# Mutating a nanobody against the LRP12 CUB domain

The target was the CUB domain of mouse low-density lipoprotein receptor-related protein 12 (LRP12).

Target sequence: CGQWLKYFYGTFNSPNYPDFYPPGSNCTWLIDTGDHRKVILRFTDFKLDGTGYGDYVKIYDGLEENPRKLLRVLTAFDSHAPLTVVSSSGQIRVHFCADKVNAARGFNATYQVD

Starting nanobody, numbered sequentially along the chain: QVQLQESGGGLVQAGGSLRLSCAASAALSSIDLIGWYRQAPGKERAAAAAAEINGGKKAADSVKGRFTISRDNAKNTVYLQMNSLKPEDTAVYYCAALPSSSSPYFYWGQGTQVTVSS

The two are predicted to dock like this:
């Protein structure tokens, strides 16, 4: 699961959304607009399971899993909407990882250049 | 692998305070999220408070304003200051850490008991 997203705007969601995401999900979305303007990423719905060994969404500024470019770590603590994350460039990496124990409805996200 | 050791639990009267400590075996700069979860008797484990590596702090609504998370990077230790404690705060408190690696799993401590009497 996951996708390369190359348009100036778009939408993506967790697997099975709005149904519960599969336990063990490991998905990556790479937003690479080809534009220098900041990307505004907005989660319009967000619910992760908080009872297992941990489900999370890591969001990076740029396309690499560079710890120095980590913008947010979203978890069950952040199970509210809307959530907004803004990059410094036209690129964002989104990594969703779910443990194998429990699940929730997941998320729906939209993005656009600023 | 990140090993986590909690301390500071105990018995306290309602309205009192406790500070929990979580010592990590790895530098906090290599941990993307570290925080505290709790499990009350007969309940599922639930998030209490956490800190992101870049300074973002999170707390469950039930503890906002009463619990404060802080870090000491030199000691690789995270603290949970718990004030104005209530009997419903009685739980085993677990430290949990998500390292910077692409590993999909949190690492968990063994827990420390906090008991709040009325």
């Amino acid at each position: 699961c996951g996708q390369w997203l190359k348009y100036f705007y778009g939408t993506f969601n967790s697997p099975n959304y709005p149904d519960f995401y599969p336990p063990g999900s490991n998905c990556t979305w790479l937003i690479d607009t080809g534009d220098h303007r900041k990307v505004i990423l907005r989660f319009t719905d967000f619910k992760l399971d908080g009872t297992g060994y941990g489900d999370y969404v890591k969001i990076y500024d740029g396309l690499e899993e560079n710890p120095r470019k980590l913008l947010r770590v979203l978890t069950a603590f952040d199970s509210h909407a809307p959530l907004t994350v803004v990059s410094s460039s036209g690129q964002i990496r989104v990594h969703f990882c779910a443990d194998k124990v429990n699940a929730a409805r997941g998320f729906n996200a939209t993005y656009q250049v600023d | 692998q990140v090993q986590l050791q909690e301390s500071g639990g105990g018995l306290v009267q309602a309205g009192g305070s406790l500070r929990l400590s979580c010592a990590a075996s790895a530098a906090l700069s290599s941990i993307d999220l570290i925080g505290w979860y709790r499990q009350a008797p007969g309940k599922e484990r639930a998030a209490a408070a956490a800190a992101e590596i870049n300074g973002g702090k999170k707390a469950a609504d039930s503890v906002k304003g009463r619990f404060t998370i802080s870090r000491d990077n030199a000691k690789n230790t995270v603290y949970l200051q718990m004030n104005s404690l209530k009997p419903e705060d009685t739980a085993v408190y677990y430290c949990a850490a998500l390292p910077s690696s692409s590993s999909p799993y949190f690492y968990w401590g063994q827990g420390t008991q906090v008991t709040v009497s009325s």

All structures and binding changes described here were computed, not measured.

## D32N/P99L

The starting binder served as the first template, the best design so far. Its D32, in CDR1, formed a salt bridge with target K58 and touched L70, while P99, in CDR3, hydrogen-bonded through its backbone to the same lysine. In short, predicted binding with D32N/P99L was much worse. L99 preserved the backbone bond, but N32 offered the lysine only a neutral hydrogen bond, so the lost charge pair was a plausible cause.

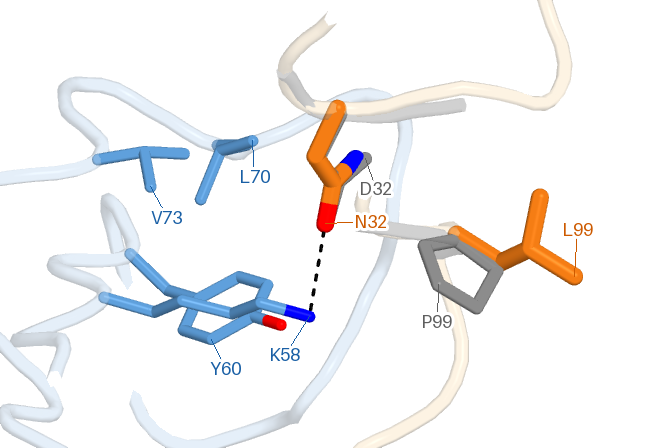
D32N/P99L near target K58, Y60, L70 and V73, with old side chains gray, new ones orange and target residues blue. These views use one predicted model apiece and draw its polar contacts as dashes; only those that persist from model to model count as bonds in the text.

## L98A/S101R

In CDR3, L98 lay against target Y56 and K58, and the backbone of S101 bonded to that lysine. Introduced into the binder, L98A/S101R severely compromised the predicted affinity. The mutant could not be reliably placed on the target. Alanine may have left a cavity, or arginine may have been repelled by the lysine.

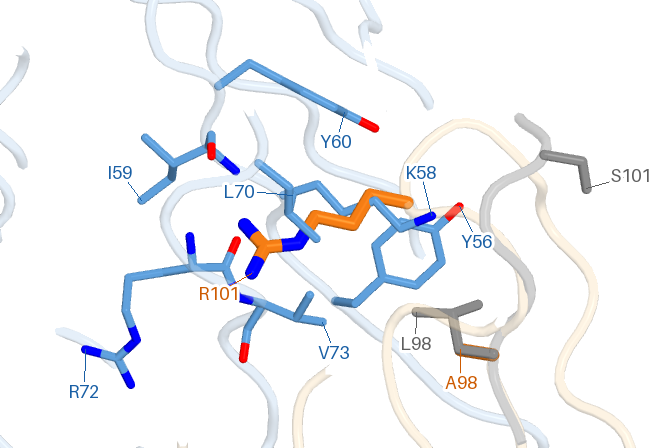
L98A/S101R overlaid on the template's pose, near target Y56, K58 and Y60.

## A50F/I53R

In CDR2, A50 touched target F77, and I53 only grazed target L70. Judged against the template, A50F/I53R conferred improved predicted binding, and the mutant became the new template. F50 brought an aromatic ring to target F77, which binder A60 now also touched, and R53 hydrogen-bonded to the backbone of target P67. Together these gains apparently outweighed the loss of polar contacts from binder E52 and N54.

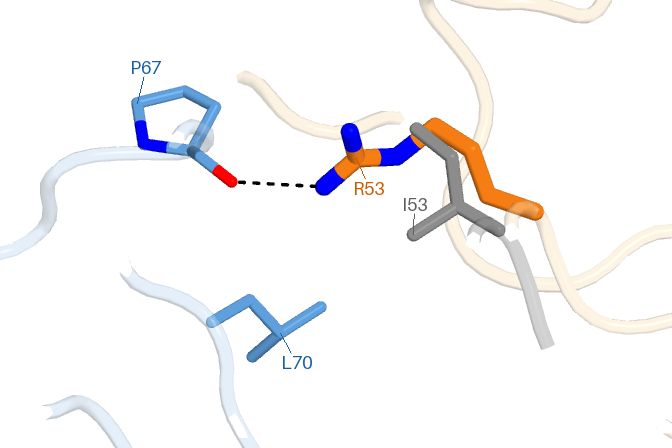
I53R beside target P67 and L70.

## K58L/P104A

The binder's own K58, in CDR2, paired with target D78, lay against F77 and hydrogen-bonded to the V73 backbone. In CDR3, P104 made a backbone bond to target Y56. The binder bearing K58L/P104A was predicted to underperform the template badly. No dependable complex emerged. Leucine could make neither of the lysine's polar bonds, a likely cost, although alanine might also have loosened CDR3.

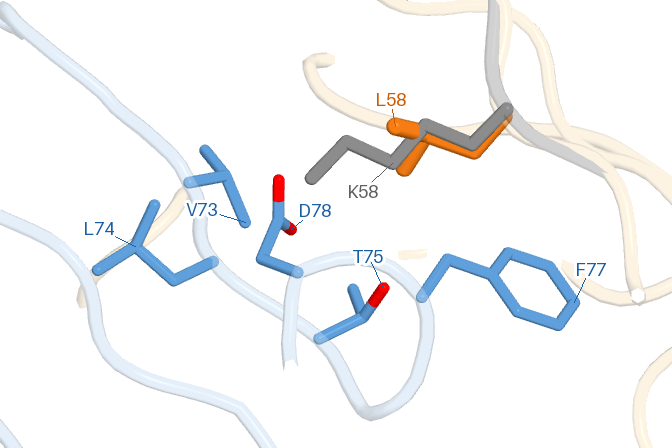
K58L overlaid on the template's pose, near target V73, F77 and D78.

## P99L/S102G/P104T

Within CDR3, P99 and P104 made backbone bonds to target K58 and Y56, respectively, while S102 brushed target E65. In a word, the prediction for P99L/S102G/P104T was better, and all three mutations were carried forward. Both backbone bonds survived, G102 made no lasting contact, and T104 and binder Y105 reached target C97. A more pliable loop may have settled more closely onto the target. The reappearance of P99L also strengthened the suspicion that D32N had caused the first mutant's loss.

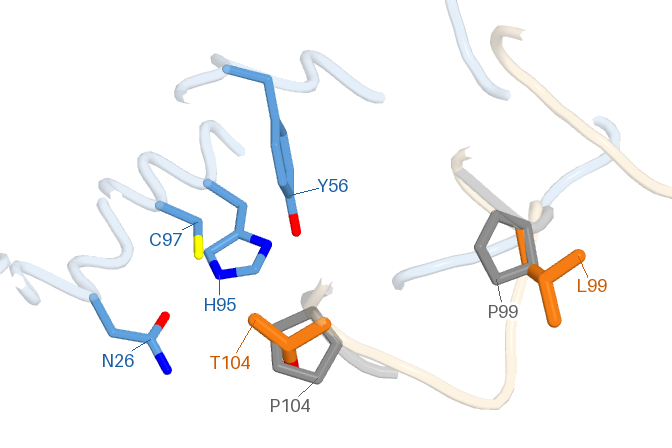
P104T and P99L, with target Y56, H95 and C97.

## G56I/S103P

Neither G56 in CDR2 nor S103 in CDR3 had a persistent partner on the target. Once introduced, G56I/S103P improved the computed affinity, and this mutant became the template. I56 rested against target R72, binder E52 regained its salt bridge to that arginine and its bond to the V73 backbone, and binder F50 reached target T75. Binder Y105 lost its contact with target C97. Isoleucine may have steadied the arginine, while P103, still without a partner, could have helped by shaping the loop.

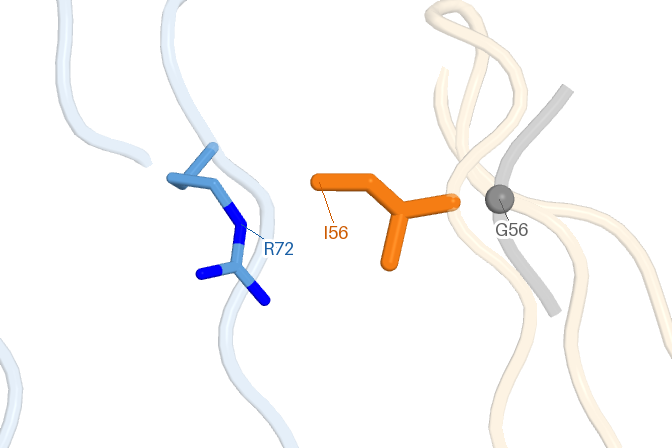
G56I beside target R72.

## F50V/E52S

Binder F50 covered target T75 and F77, while E52 paired with target R72 and bonded to the V73 backbone. Relative to the template, F50V/E52S conferred greatly diminished predicted binding. V50 reached only target F77, and S52 held no stable contact. Shortening both CDR2 side chains probably sacrificed nonpolar burial and charge pairing together.

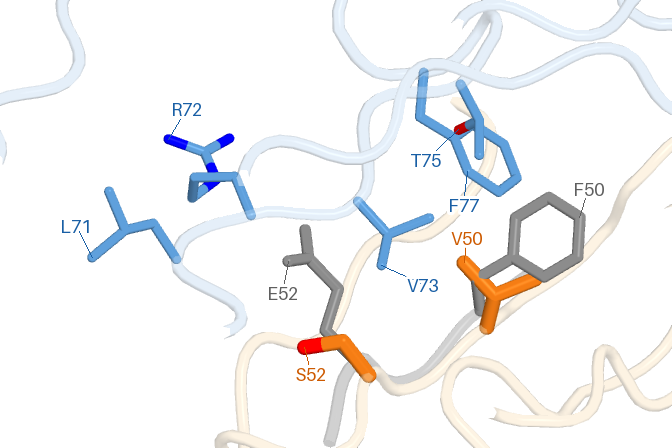
E52S and F50V near target R72, V73, T75 and F77.

## F50A/R53I/K58L

In CDR2, F50 lay on target T75 and F77, R53 rested on target P67, and K58 linked target D78 with the V73 backbone. The binder bearing F50A/R53I/K58L fell far short of the template in the prediction. A50 and L58 touched only target F77, and I53 scarcely met target L70. Framework residues E44, R45 and A47 also lost hydrogen bonds, suggesting that weakening CDR2 had disturbed the wider fit.

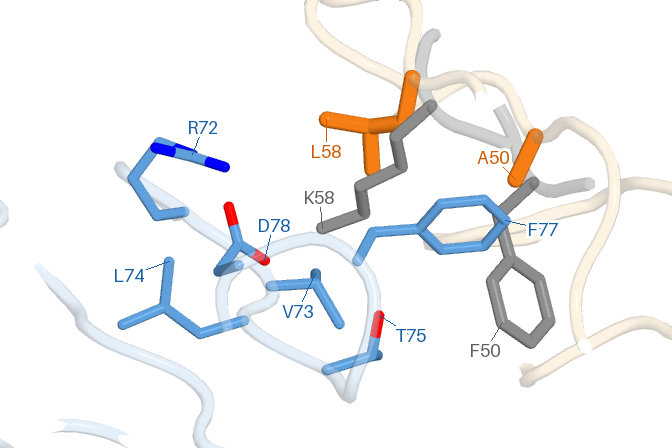
K58L and F50A near target V73, T75, F77 and D78.

## D32V/E52D

Binder D32 and E52 formed salt bridges with target K58 and R72, respectively. Summed up briefly, D32V/E52D was predicted to be far worse. V32 touched target L70 and V73 but left the lysine, and D52 had no lasting partner. Aspartate retained the charge of glutamate yet, being one methylene shorter, apparently lacked its reach. New CDR3 contacts did not compensate.

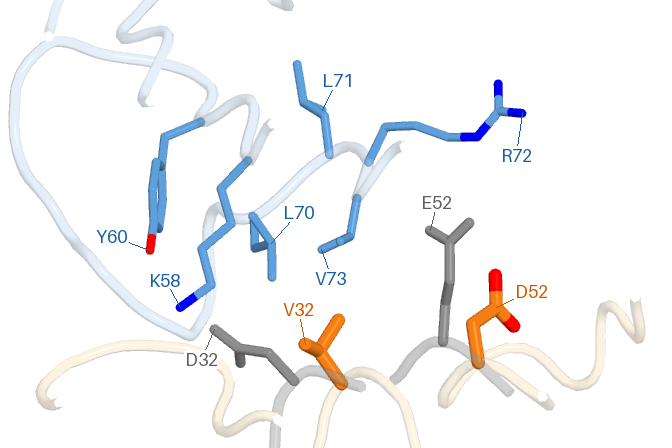
D32V/E52D near target K58, L70, R72 and V73.

## L33M/F50S

L33 in CDR1 touched target V73, and F50 in CDR2 spanned target T75 and F77. Placed in the binder, L33M/F50S compromised the modelled affinity. M33 kept the valine contact, whereas S50 lost target T75, and several framework hydrogen bonds disappeared. A small polar side chain was probably a poor substitute for a ring on this patch, though methionine's share was unresolved.

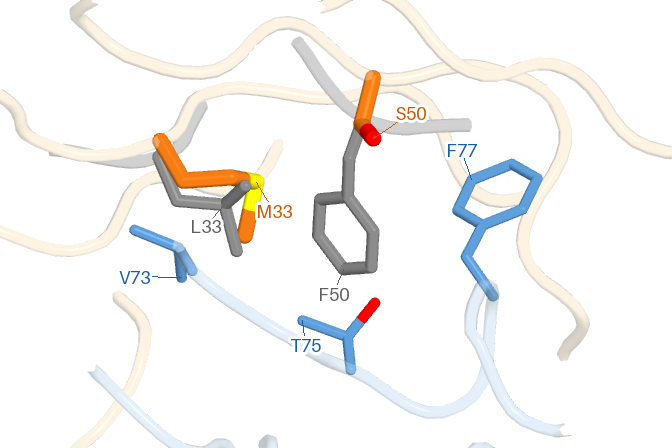
L33M/F50S near target V73, T75 and F77.

## K58R/L98M

Binder K58 lay along target T75, F77 and D78, and binder L98 sat against target Y56 and K58. Judged against the template, K58R/L98M sharply diminished predicted binding. R58 kept the salt bridge and backbone bond but no longer touched target T75, while M98 retained leucine's partners and added target V73. Framework bonds from E44 and R45 vanished. Both mutations conserved the side chain's character, so altered shape may have shifted the binder.

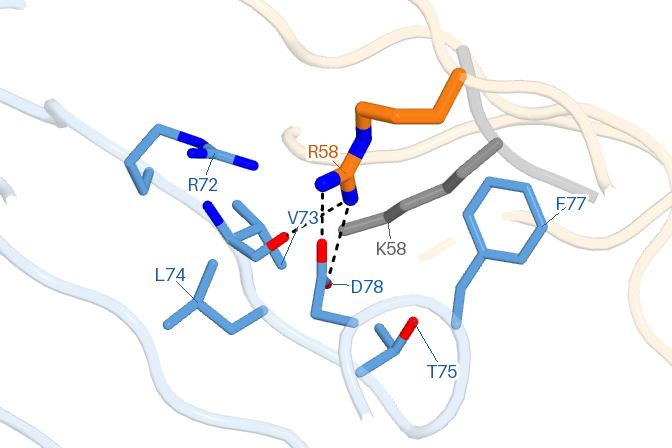
K58R near target R72, V73, T75, F77 and D78.

## F50A/I56Y/K58R

In CDR2, F50 covered target T75 and F77, I56 leaned on target R72, and K58 bonded to target D78 and V73. The binder bearing F50A/I56Y/K58R was predicted to perform far below the template. Binder Y56 still met the target arginine and R58 kept the salt bridge, but the bond to target V73 was lost, as were framework bonds. Neither A50 nor R58 reached target T75. Positive charge at position 58 seemed insufficient without close packing around it.

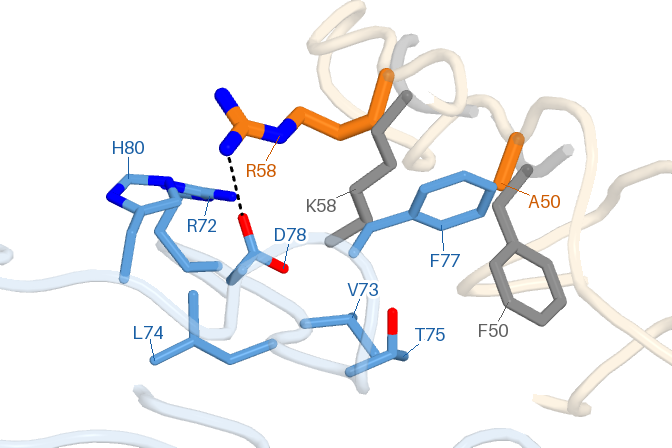
K58R and F50A near target V73, T75, F77 and D78.

## A59N/F106Y

A59 in CDR2 lightly touched target F77, and F106 in CDR3 lay over target G54 and Y56. In one word, the computed outcome of A59N/F106Y was worse. The contacts were unchanged and did not explain the decline. Each mutation added a polar group, which may have shed water without finding a partner.

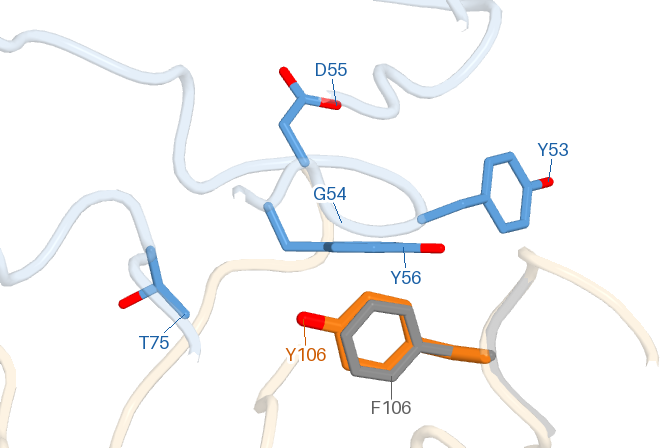
F106Y near target Y53, G54 and Y56.

## L33F/K58W

Binder L33 and K58 both met target V73, and the lysine also paired with target D78. Introducing L33F/K58W greatly compromised the expected affinity. No convincing binding geometry was found. Two large rings may have crowded this region, and tryptophan could not supply the salt bridge.

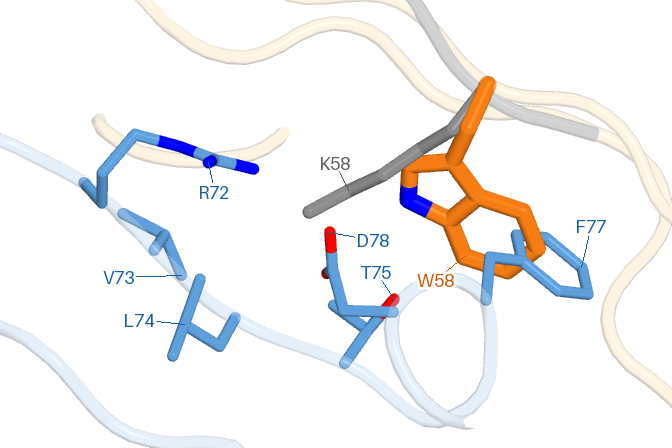
K58W overlaid on the template's pose, near target V73, F77 and D78.

## I56F/L99F

Binder I56 rested on target R72, while L99 bonded to target K58 through its backbone. Compared with the template, I56F/L99F conferred diminished predicted binding. Both phenylalanines maintained those interactions, and the small gains and losses elsewhere gave no clear explanation. The extra bulk apparently found little useful surface.

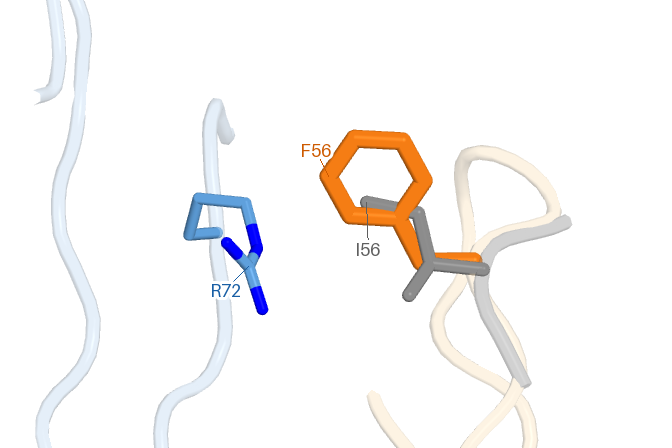
I56F beside target R72.

## L98V/F106L

In CDR3, L98 touched target Y56 and K58, and F106 covered target G54 and Y56. The binder bearing L98V/F106L underperformed the template by a wide predicted margin. V98 no longer reached the lysine, L106 shifted to target Y53, and framework bonds were lost. Both replacements were hydrophobic but smaller, and probably left the target's Y56 poorly covered.

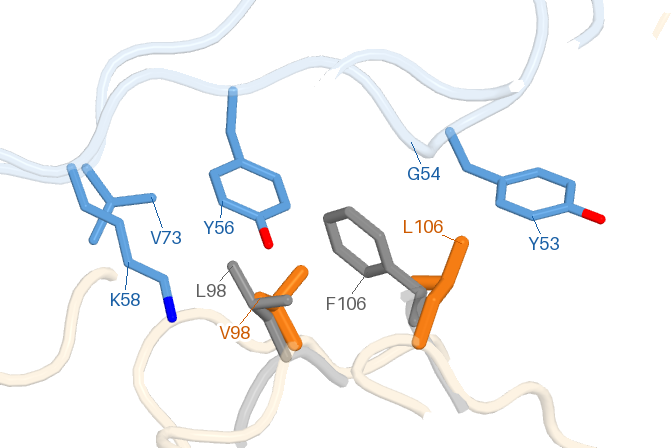
F106L and L98V near target Y53, G54, Y56 and K58.

## I56Y/T104P

Binder I56 lay against target R72, while T104 touched target C97 and made a backbone bond to target Y56. Put briefly, the prediction for I56Y/T104P was much worse. The new tyrosine still met the arginine, but P104 kept only the cysteine contact, and framework bonds from E44 and R45 disappeared. Proline had made the backbone bond in an earlier template, so its new neighbor, P103, may have left the loop too constrained. The tyrosine could also have contributed.

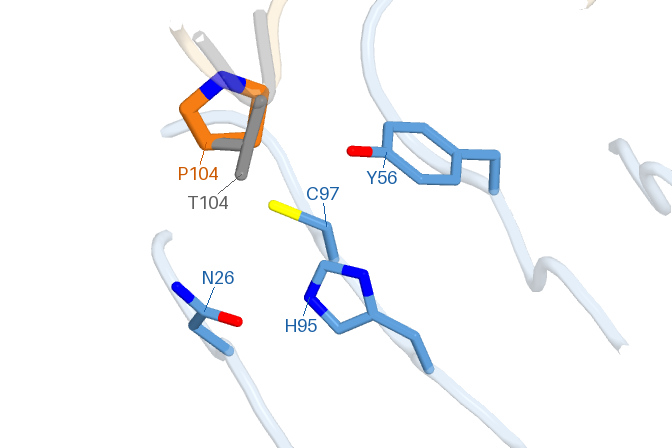
T104P near target Y56, H95 and C97.

## L33G/I56R

Binder L33 and I56 made nonpolar contacts with target V73 and R72, respectively. Built into the binder, L33G/I56R gave a reduced predicted affinity. G33 lost touch with the target, and R56 set a positive charge beside the target arginine, while binder N54 lost its bond to the target L71 backbone. Lost packing and charge repulsion were both plausible causes.

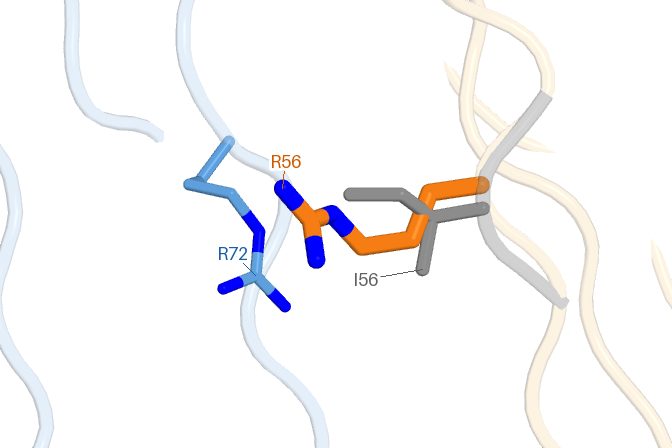
I56R beside target R72.

## The resulting design and the target's preferences

The best design overall combined A50F/I53R, P99L/S102G/P104T and G56I/S103P. It had a confidently modelled interface and was predicted to bind far better than the starting nanobody.

Final sequence: QVQLQESGGGLVQAGGSLRLSCAASAALSSIDLIGWYRQAPGKERAAAAFAERNGIKKAADSVKGRFTISRDNAKNTVYLQMNSLKPEDTAVYYCAALLSSGPTYFYWGQGTQVTVSS

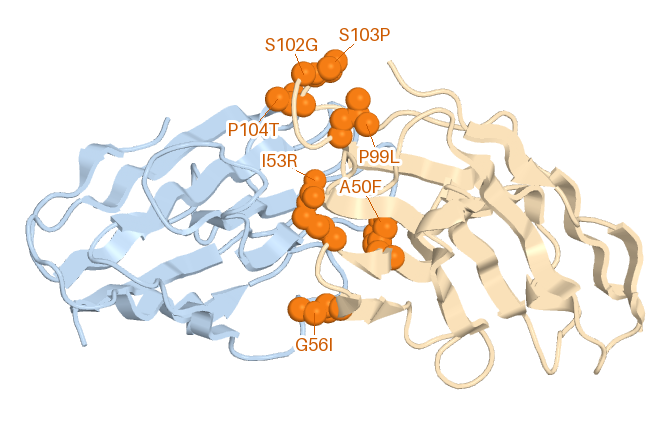
The final complex, with the target pale blue, the binder pale orange and side chains that differ from the start as orange spheres.

Because every mutant carried several mutations, preferences at individual positions remained inferences. The predictions favored three charged binder residues of suitable length: aspartate at 32 for target K58, glutamate at 52 for target R72, and lysine at 58 for target D78. They also favored close packing, with binder F50 on target T75 and F77, L33 on target V73, I56 on target R72, and L98 and F106 around target Y56. Binder R53 lay on target P67, and the backbones of L99 and T104 and framework residues 44, 45 and 47 supplied hydrogen bonds.

The predictions argued against neutralizing the three charges, shrinking binder positions 33, 50, 98 or 106, placing a ring or positive charge at 56, and putting consecutive prolines at 103 and 104. Even conservative mutations such as E52D, K58R and F106Y appeared only in mutants predicted to bind less well, suggesting that this target required the length and shape of a side chain to match as closely as its chemistry.